The target is an iron-sulfur cluster assembly accessory protein from Eubacteriales.

Target sequence: MLEVTEIAAQKVKEVMVSQNQENSYLRLYIAGFGCGGPNFGMALDESKTAEDDVYEAHGITVVVEKNLAPYLEGAVLNYVESEYGSGFQLKTPNQPDCSGGCSSCGS

Starting minibinder: SNNYYFFEFDLFRLRDYQLAIILQEQKGKLYILVTLFRRKGGRWEIILAFRYKFDKKKMSYKDIVKYYKKKFEKFVKNQ

Computed backbone of the complex, before any changes:
């Protein structure tokens, strides 16, 4: 199950307002795979389908394709300060390296 | 555990397309992630995605966003 902190949800709402998308869902997606694991991204979506898992937290709705949900099991979406500034943090549980099931991991 | 940091998150929409540009950090390295979506069958479907190392000495994040936004608009107008 994906968790979303209250501050992260608040910041997502701010993004939705700035994009005139206040009633949208936060879509988490995988843009590709590297040797460091999935390349996660975030976008906004107005809809969900039967192909999505739906997570509601703190007044926002997060949608993830069912086939991607295992990569997010036990994950936490937070909003943090870092040396590069403030931003979202997606913390995922330990998952196998490329050798754990990724036969096509190149470099 | 694995940490993915998203420091900048810019979205653009034009017609049935959406562009996402993200400044992210993973394992101490900064990247630009660019994702192009098309609305199809009631879903945003990824039609192009790529990630590359961010070199702030060559181009600021804001200039990268302007560059891809312009390319995106040009692409959509040609569809």
């Amino acid at each position: 199950m994906l968790e979303v902190t209250e501050i992260a949800a608040q910041k997502v709402k701010e993004v939705m307002v700035s994009q005139n998308q206040e009633n949208s869902y936060l879509r988490l997606y995988i843009a590709g795979f590297g040797c460091g694991g999935p390349n996660f991204g975030m976008a906004l979506d107005e809809s969900k389908t039967a192909e999505d898992d739906v997570y509601e937290a703190h007044g926002i709705t997060v949608v993830v394709e069912k086939n991607l949900a295992p990569y997010l099991e036990g994950a936490v979406l937070n909003y943090v300060e870092s040396e590069y500034g403030s931003g979202f943090q997606l913390k995922t549980p330990n998952q196998p390296d490329c050798s754990g099931g990724c036969s096509s991991c190149g470099s | 555990s694995n940490n993915y940091y998203f420091f900048e998150f810019d979205l653009f929409r034009l017609r049935d397309y959406q562009l996402a540009i993200i400044l992210q950090e993973q394992k101490g390295k900064l990247y630009i992630l660019v994702t192009l979506f098309r609305r199809k069958g009631g879903r945003w479907e990824i039609i192009l995605a790529f990630r590359y190392k961010f070199d702030k000495k060559k181009m600021s994040y804001k200039d990268i966003v302007k560059y891809y936004k312009k390319k995106f608009e040009k692409f959509v107008k040609n569809q």

All structures and binding effects here are computed predictions; none is measured.

## Design 1

The template, meaning the best design so far, is initially the starting binder. Its Ser1 rests against target Lys91, Tyr5 hydrogen-bonds to target Gln89, and Leu33 touches target Ala31. What is S1D+Y5W+L33I likely to do to binding?

Result: Likely diminish it, so the template stays. Asp1 gains a salt bridge to target Lys91, but Trp5 loses the hydrogen bond and Ile33 only grazes the target. These losses may outweigh the new charge pair.

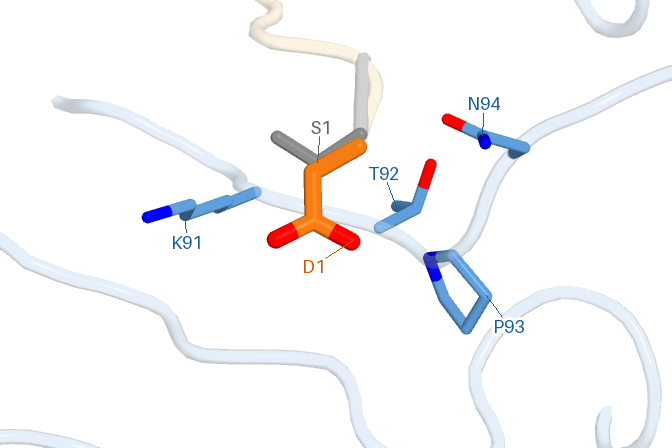
S1D, with the old side chain gray, the new one orange, and target Lys91 through Asn94 blue. These views use one predicted model apiece and draw its polar contacts as dashes; a bond that most other predictions lack is treated as absent in the text.

## Design 2

Ser1 touches target Lys91, Tyr4 hydrogen-bonds to target Pro38's backbone, and Arg13 pairs with target Glu46. Does S1T+Y4F+R13Q hold onto the target as well as before?

Result: No, it is predicted to hold on less well. Thr1 makes little contact, Phe4 lacks the bonding hydroxyl, and neutral Gln13 keeps only a hydrogen bond to target Gln21. The combined loss of polar contacts probably costs affinity.

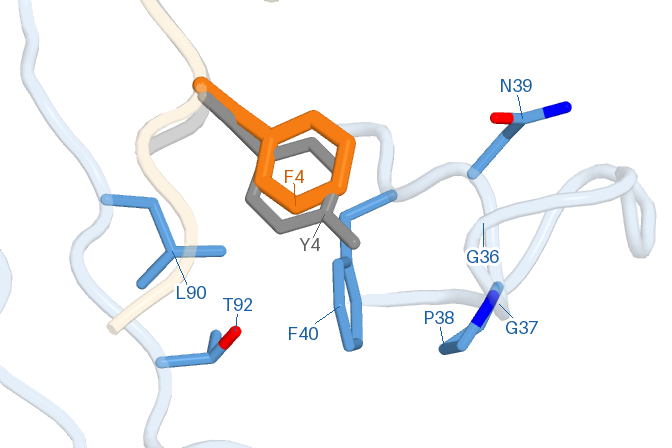
Y4F beside target Pro38, Phe40 and Leu90.

## Design 3

Ser1 and Asn2 hydrogen-bond to target Asn94 and Pro93 respectively, while Arg39 engages target Asp45 and Ser47. Would S1Y+N2Y+R39H outcompete the template?

Result: No, plausibly it would lose by a wide margin. The tyrosines lie against the target but give up those hydrogen bonds, and His39 finds no lasting partner. Shorter and mostly neutral, histidine seems unable to replace arginine's salt bridge.

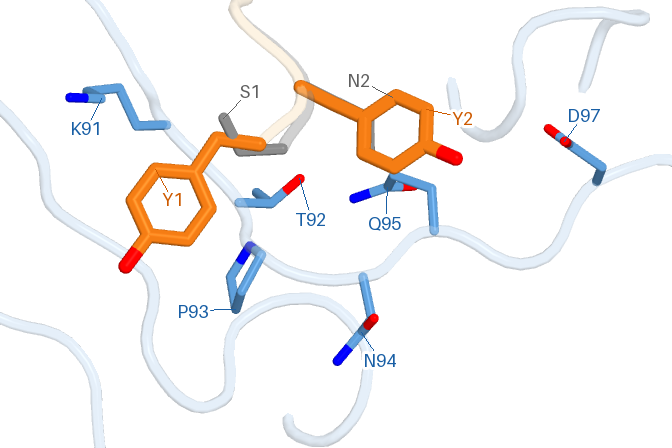
S1Y and N2Y beside target Lys91 through Gln95.

## Design 4

Thr35 and Phe37 lie against target Tyr29, and Arg43 forms salt bridges with target Glu51, Asp52 and Glu65. How does T35I+F37M+R43I compare with the template in affinity?

Result: It is predicted to fall far short. The binder cannot be placed reliably, so its new contacts are unknown. Removing a hydroxyl, an aromatic ring and a positive charge together may leave this face poorly matched.

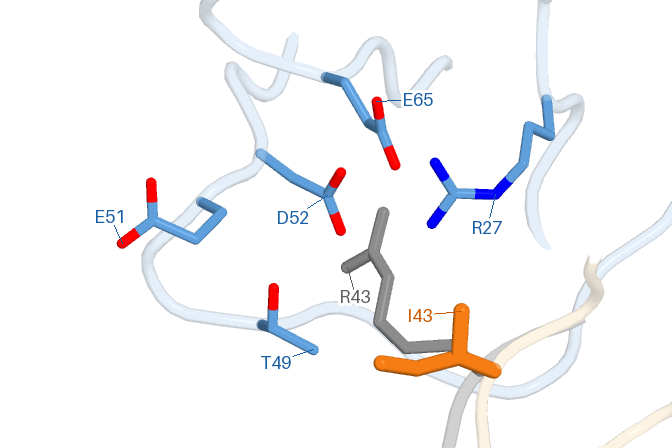
R43I with target Arg27, Glu51, Asp52 and Glu65.

## Design 5

Phe9 and Leu11 cover target Val15, Met42, Ala43 and Leu44, while Gln26 hydrogen-bonds to target Gly36. Does F9R+L11H+Q26H gain or lose affinity?

Result: It loses predicted affinity. Arg9 retains only target Met42, His11 has no stable contact, and His26 touches without hydrogen-bonding. A charged side chain probably suits this hydrophobic patch poorly.

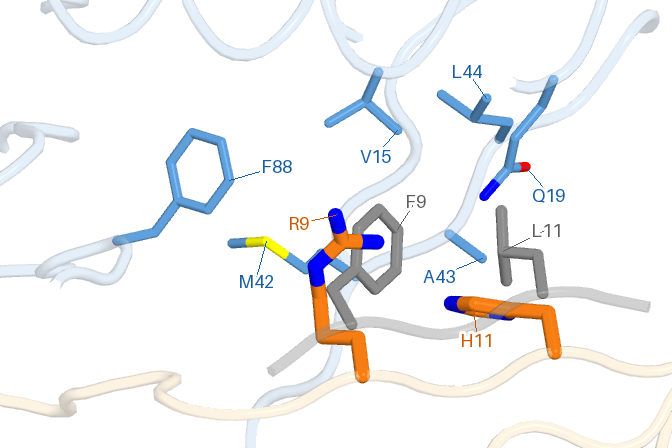
F9R and L11H near target Val15, Met42, Ala43 and Leu44.

## Design 6

Tyr4 bonds to target Pro38, Leu11 touches target Ala43 and Leu44, and Gln18 bonds to the latter's backbone. Does Y4F+L11N+Q18K damage the interface?

Result: No, binding likely holds, though a tie leaves the template unchanged. Phe4 loses its side-chain hydrogen bond, but Asn11 bonds to target Gln19 and Leu44, and Lys18 adds a salt bridge to target Glu46. Gains and losses may cancel.

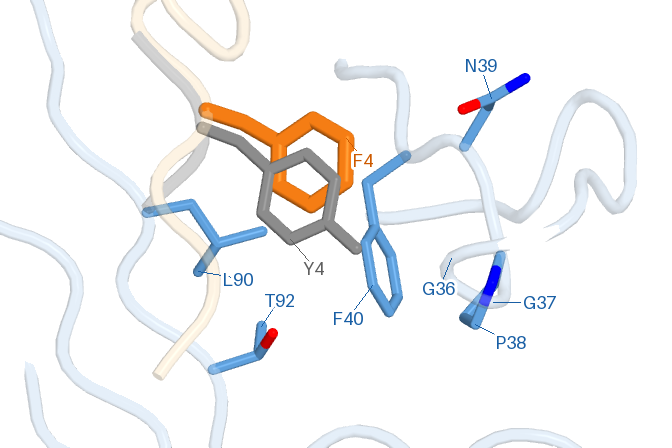
Y4F near target Pro38, Asn39 and Phe40.

## Design 7

Lys27 grazes target Gly36, Gly42's backbone bonds to target Ser47, and Arg51 bonds to target Asn39. What is K27A+G42S+R51P likely to do to binding?

Result: Likely weaken it. Ala27 has no lasting contact, and both hydrogen bonds disappear. Proline, lacking a backbone amide hydrogen, may also disturb the binder's fourth strand.

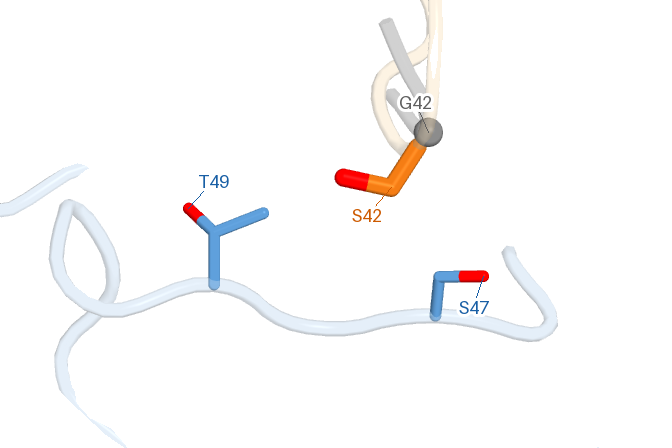
G42S beside target Ser47 and Thr49.

## Design 8

Tyr4 lies against target Phe40 and Leu90, Tyr5 bonds to target Gln89, and Leu30 touches target Tyr84. Does Y4G+Y5F+L30E still grip the target as well?

Result: No, its predicted grip is far weaker. Gly4 keeps only backbone pairing, Phe5 still packs but loses its hydrogen bond, and Glu30 loses contact. This suggests the first strand needs side-chain support as well as backbone pairing.

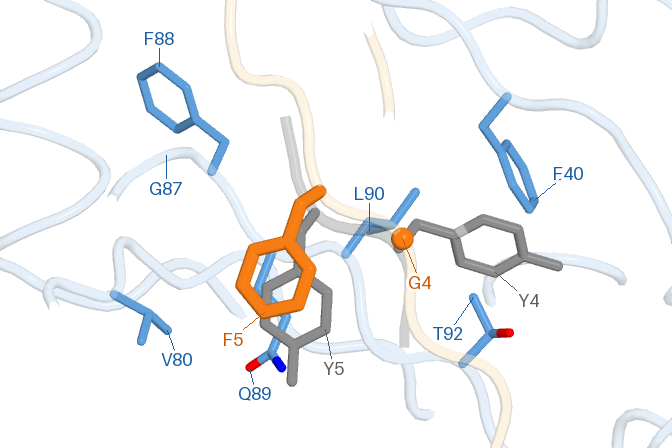
Y4G and Y5F near target Phe40, Val80, Gln89 and Leu90.

## Design 9

Tyr4 contacts target Pro38, Phe40 and Leu90, Phe7 rests on the target loop around Tyr84, and Asp10 has no regular partner. Would Y4Q+F7Y+D10K outcompete the template?

Result: Yes, plausibly it would, and it becomes the template. Gln4 hydrogen-bonds to target Phe40's backbone, while Tyr7 bonds to target Ser82 and extends its packing to target Ser86 and Gly87. Lys10 only brushes target Gln19, so the first two swaps seem likelier contributors, though neither is tested alone.

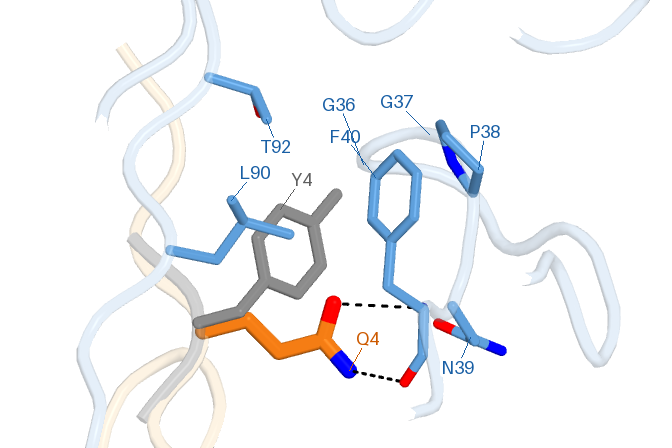
Y4Q beside target Pro38, Asn39, Phe40 and Leu90.

## Design 10

Asn2 pairs backbones with target Thr92, Asn3 skims target Gln89 through Lys91, and Leu30 touches target Tyr84. How does the affinity of N2D+N3Y+L30E compare with the new template's?

Result: It is predicted to match closely, and the template stays. Asp2 keeps the pairing and Tyr3 settles against target Gln89 and Lys91, perhaps offsetting the contacts that Glu30 and Tyr7 lose around target Tyr84.

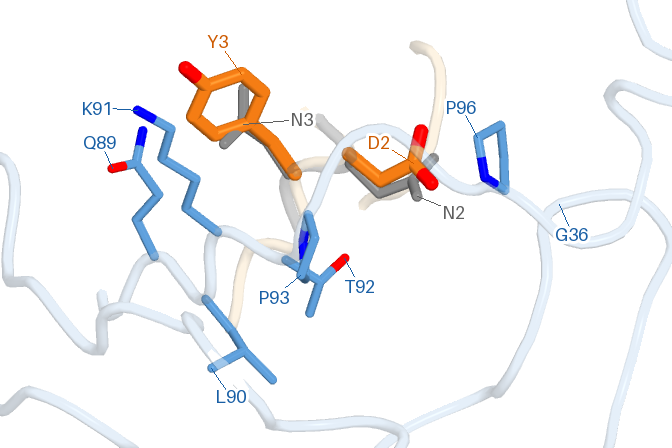
N2D and N3Y along target Gln89 through Pro93.

## Design 11

Asn3 makes only glancing contact, Gln24 bonds to target Phe40's backbone, and Arg51 bonds to target Asn39. Does N3H+Q24M+R51K gain or lose affinity?

Result: Neither; predicted affinity is conserved, and the swaps are not kept. Lys51 preserves arginine's hydrogen bond. Met24 loses contact, but His3 leans on target Gln89 and Lys91 and Gln26 gains hydrogen bonds, which may compensate.

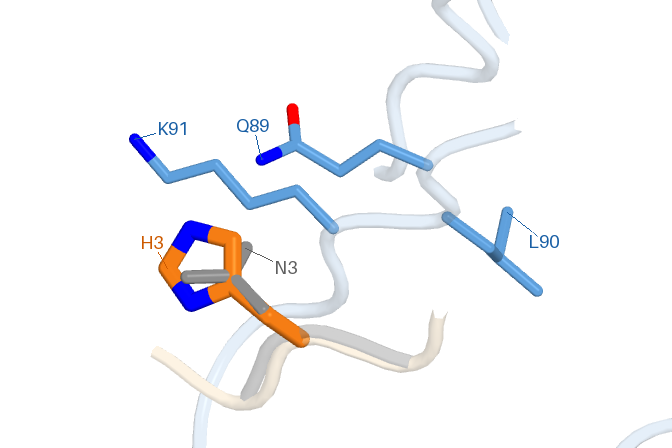
N3H beside target Gln89, Leu90 and Lys91.

## Design 12

Lys10 brushes target Gln19, Leu30 touches target Tyr84, and Arg51 bonds to target Asn39. Does K10S+L30A+R51I damage the interface?

Result: Yes, binding likely suffers. Ser10 and Ala30 make no lasting contact, and Ile51 touches target Asn39 without bonding to it. Several modest losses probably add up.

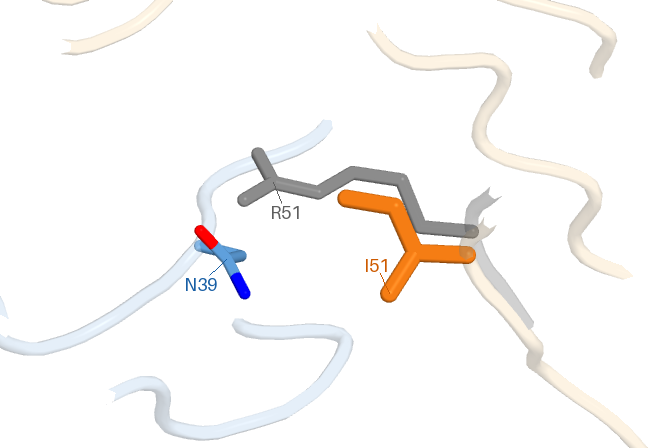
R51I beside target Asn39.

## Design 13

Phe6 nestles among target Phe40, Met42 and Phe88, Leu11 touches target Ala43 and Leu44, and Arg39 pairs with target Asp45. What is F6R+L11I+R39F likely to do to binding?

Result: Likely diminish it greatly. Arg6 turns toward target Val80 and Ser82, and the first strand's pairing slips by one residue. Ile11 shifts toward target Gln19, and Phe39 loses the salt bridge. The slip may reflect the cost of burying a charge in a hydrophobic pocket.

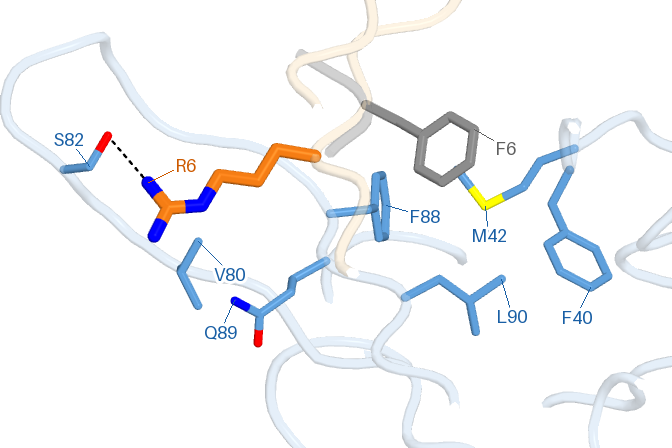
F6R with target Phe40, Met42, Val80, Ser82 and Phe88.

## Design 14

Ser1 touches target Lys91, Phe6 fills that hydrophobic pocket, and Gly42 bonds to target Ser47. Does S1Q+F6G+G42Y hold on as well as the template?

Result: No, it is expected to hold on far less well. Gly6 keeps backbone pairing with target Phe88 but none of the packing, while Gln1 and Tyr42 make little or no contact. The emptied pocket is a plausible cause.

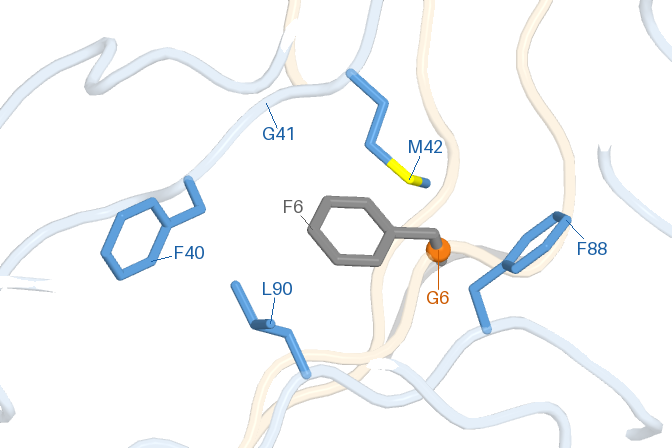
F6G among target Phe40, Met42, Phe88 and Leu90.

## Design 15

Tyr5 contacts target Val80 and Gln89, Phe37 lies on target Tyr29 and Ala43, and Ala49 meets target Ala31. Would Y5R+F37Y+A49N outcompete the template?

Result: No, plausibly it would lose heavily. No dependable bound arrangement emerges, so contacts cannot explain the loss. All three swaps add polarity at packing sites, which may be unfavorable.

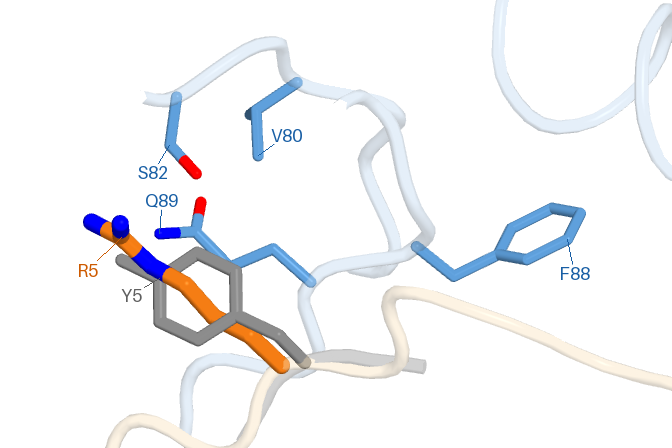
Y5R with target Val80, Ser82, Phe88 and Gln89.

## Design 16

Leu11 touches target Ala43 and Leu44, Thr35 bonds to target Tyr29, and the binder's Trp44 rests on target Asp45. How does L11T+T35D+W44L compare with the template in affinity?

Result: It is predicted to outperform the template, and replaces it. Thr11 bonds to target Leu44's backbone and, through its own backbone, to target Gln19 and Gln21. Asp35 keeps the bond to target Tyr29, while the binder's Leu44 makes scant contact. The new hydrogen bonds may explain the gain, though no swap is isolated.

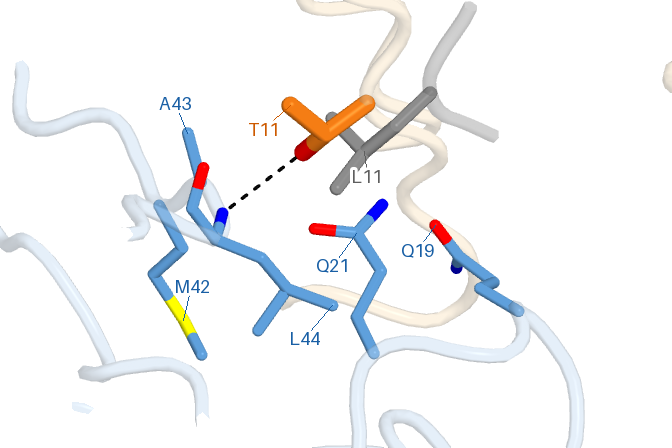
L11T near target Gln19, Gln21, Ala43 and Leu44.

## Design 17

Gly28's backbone bonds to target Tyr84, binder Leu44 skims target Arg27, Asp45 and Glu65, and Arg51 now only grazes target Asn39. Does G28F+L44H+R51N gain or lose affinity?

Result: It loses modelled affinity. Phe28 keeps its bond, His44 engages all three neighbors, and Asn51 loses contact. Elsewhere, Thr11 and Arg13 lose their bonds to target Gln21, which may outweigh the local gains.

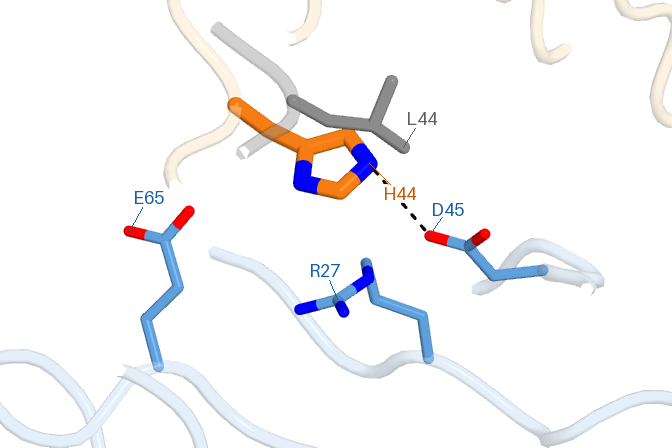
L44H beside target Arg27, Asp45 and Glu65.

## Design 18

Phe6 contacts target Phe40, Gly41, Met42, Phe88 and Leu90, while Glu25 and Leu30 touch target Tyr84. Does F6L+E25V+L30W damage the interface?

Result: Yes, binding likely suffers severely. Leu6's side chain reaches only target Gly41 and Met42. Trp30 still meets target Tyr84, but Val25 does not. Leucine, although hydrophobic, may be too small to fill the pocket.

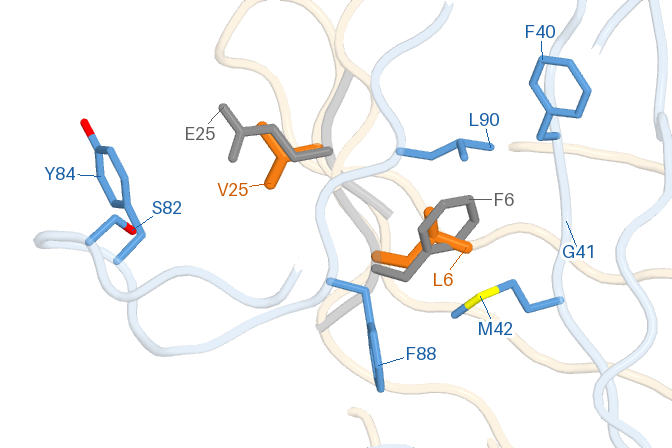
F6L and E25V with target Phe40, Met42, Tyr84 and Phe88.

## Design 19

Phe9 spans target Val15, Leu26, Met42, Ala43, Leu44 and Phe88, while the binder's Leu33 and Leu44 touch only lightly. What is F9I+L33Y+L44S likely to do to binding?

Result: Likely reduce it sharply. Ile9 packs only against target Met42 and Phe88, while Tyr33 and Ser44 remain peripheral. Thr11 and Arg13 also lose hydrogen bonds, suggesting that the ring helps seat this end of the strand.

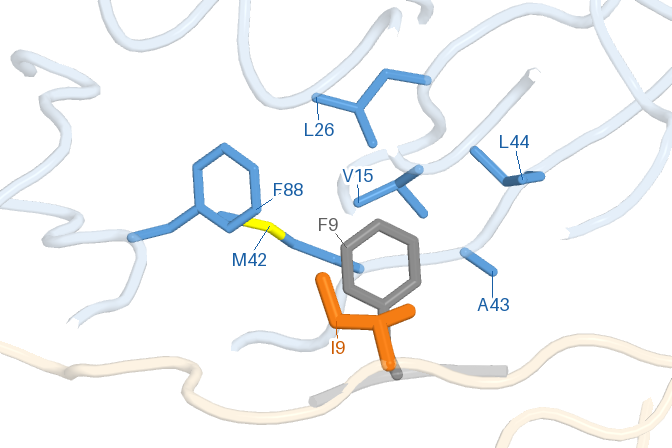
F9I among target Val15, Leu26, Met42 and Phe88.

## What the predictions favor

The best design overall is design 16, which carries Y4Q+F7Y+D10K and L11T+T35D+W44L.

Final sequence: SNNQYFYEFKTFRLRDYQLAIILQEQKGKLYILVDLFRRKGGRLEIILAFRYKFDKKKMSYKDIVKYYKKKFEKFVKNQ

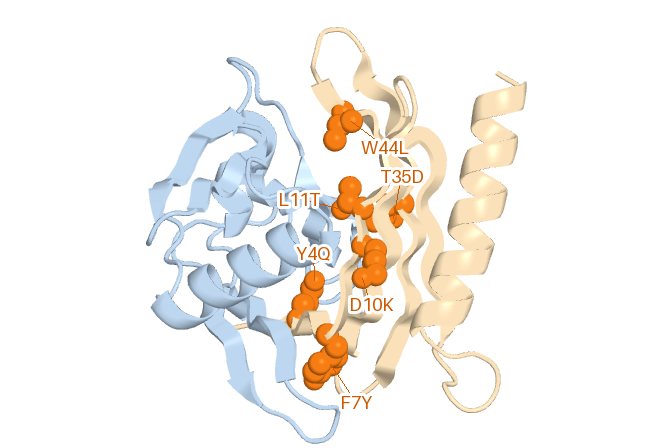
The final complex, with the target pale blue, the binder pale orange, and side chains changed from the start as orange spheres.

Because swaps always come in threes, individual preferences are inferences. The predictions favor a first binder strand that pairs backbones with target Phe88, Leu90 and Thr92 and sets two aromatic anchors, Phe6 and Phe9, into the hydrophobic surface around target Met42.

Around those anchors, they favor side chains that hydrogen-bond as well as pack: Gln4 at target Phe40, Tyr5 at target Gln89, Tyr7 at target Ser82, and Thr11 at target Leu44. Arg13, Arg39 and Arg43 supply positive charges for target Glu46, Asp45 and Glu65 respectively. Target Tyr29 is met by Phe37 and a small hydrogen-bonding residue at binder position 35.

Binder positions 3 and 24 appear more forgiving. The predictions argue against shrinking or charging either anchor, placing glycine at position 4 or proline at position 51, and giving up the arginine salt bridges. Extra contacts at the edges seem a poor trade for any of these.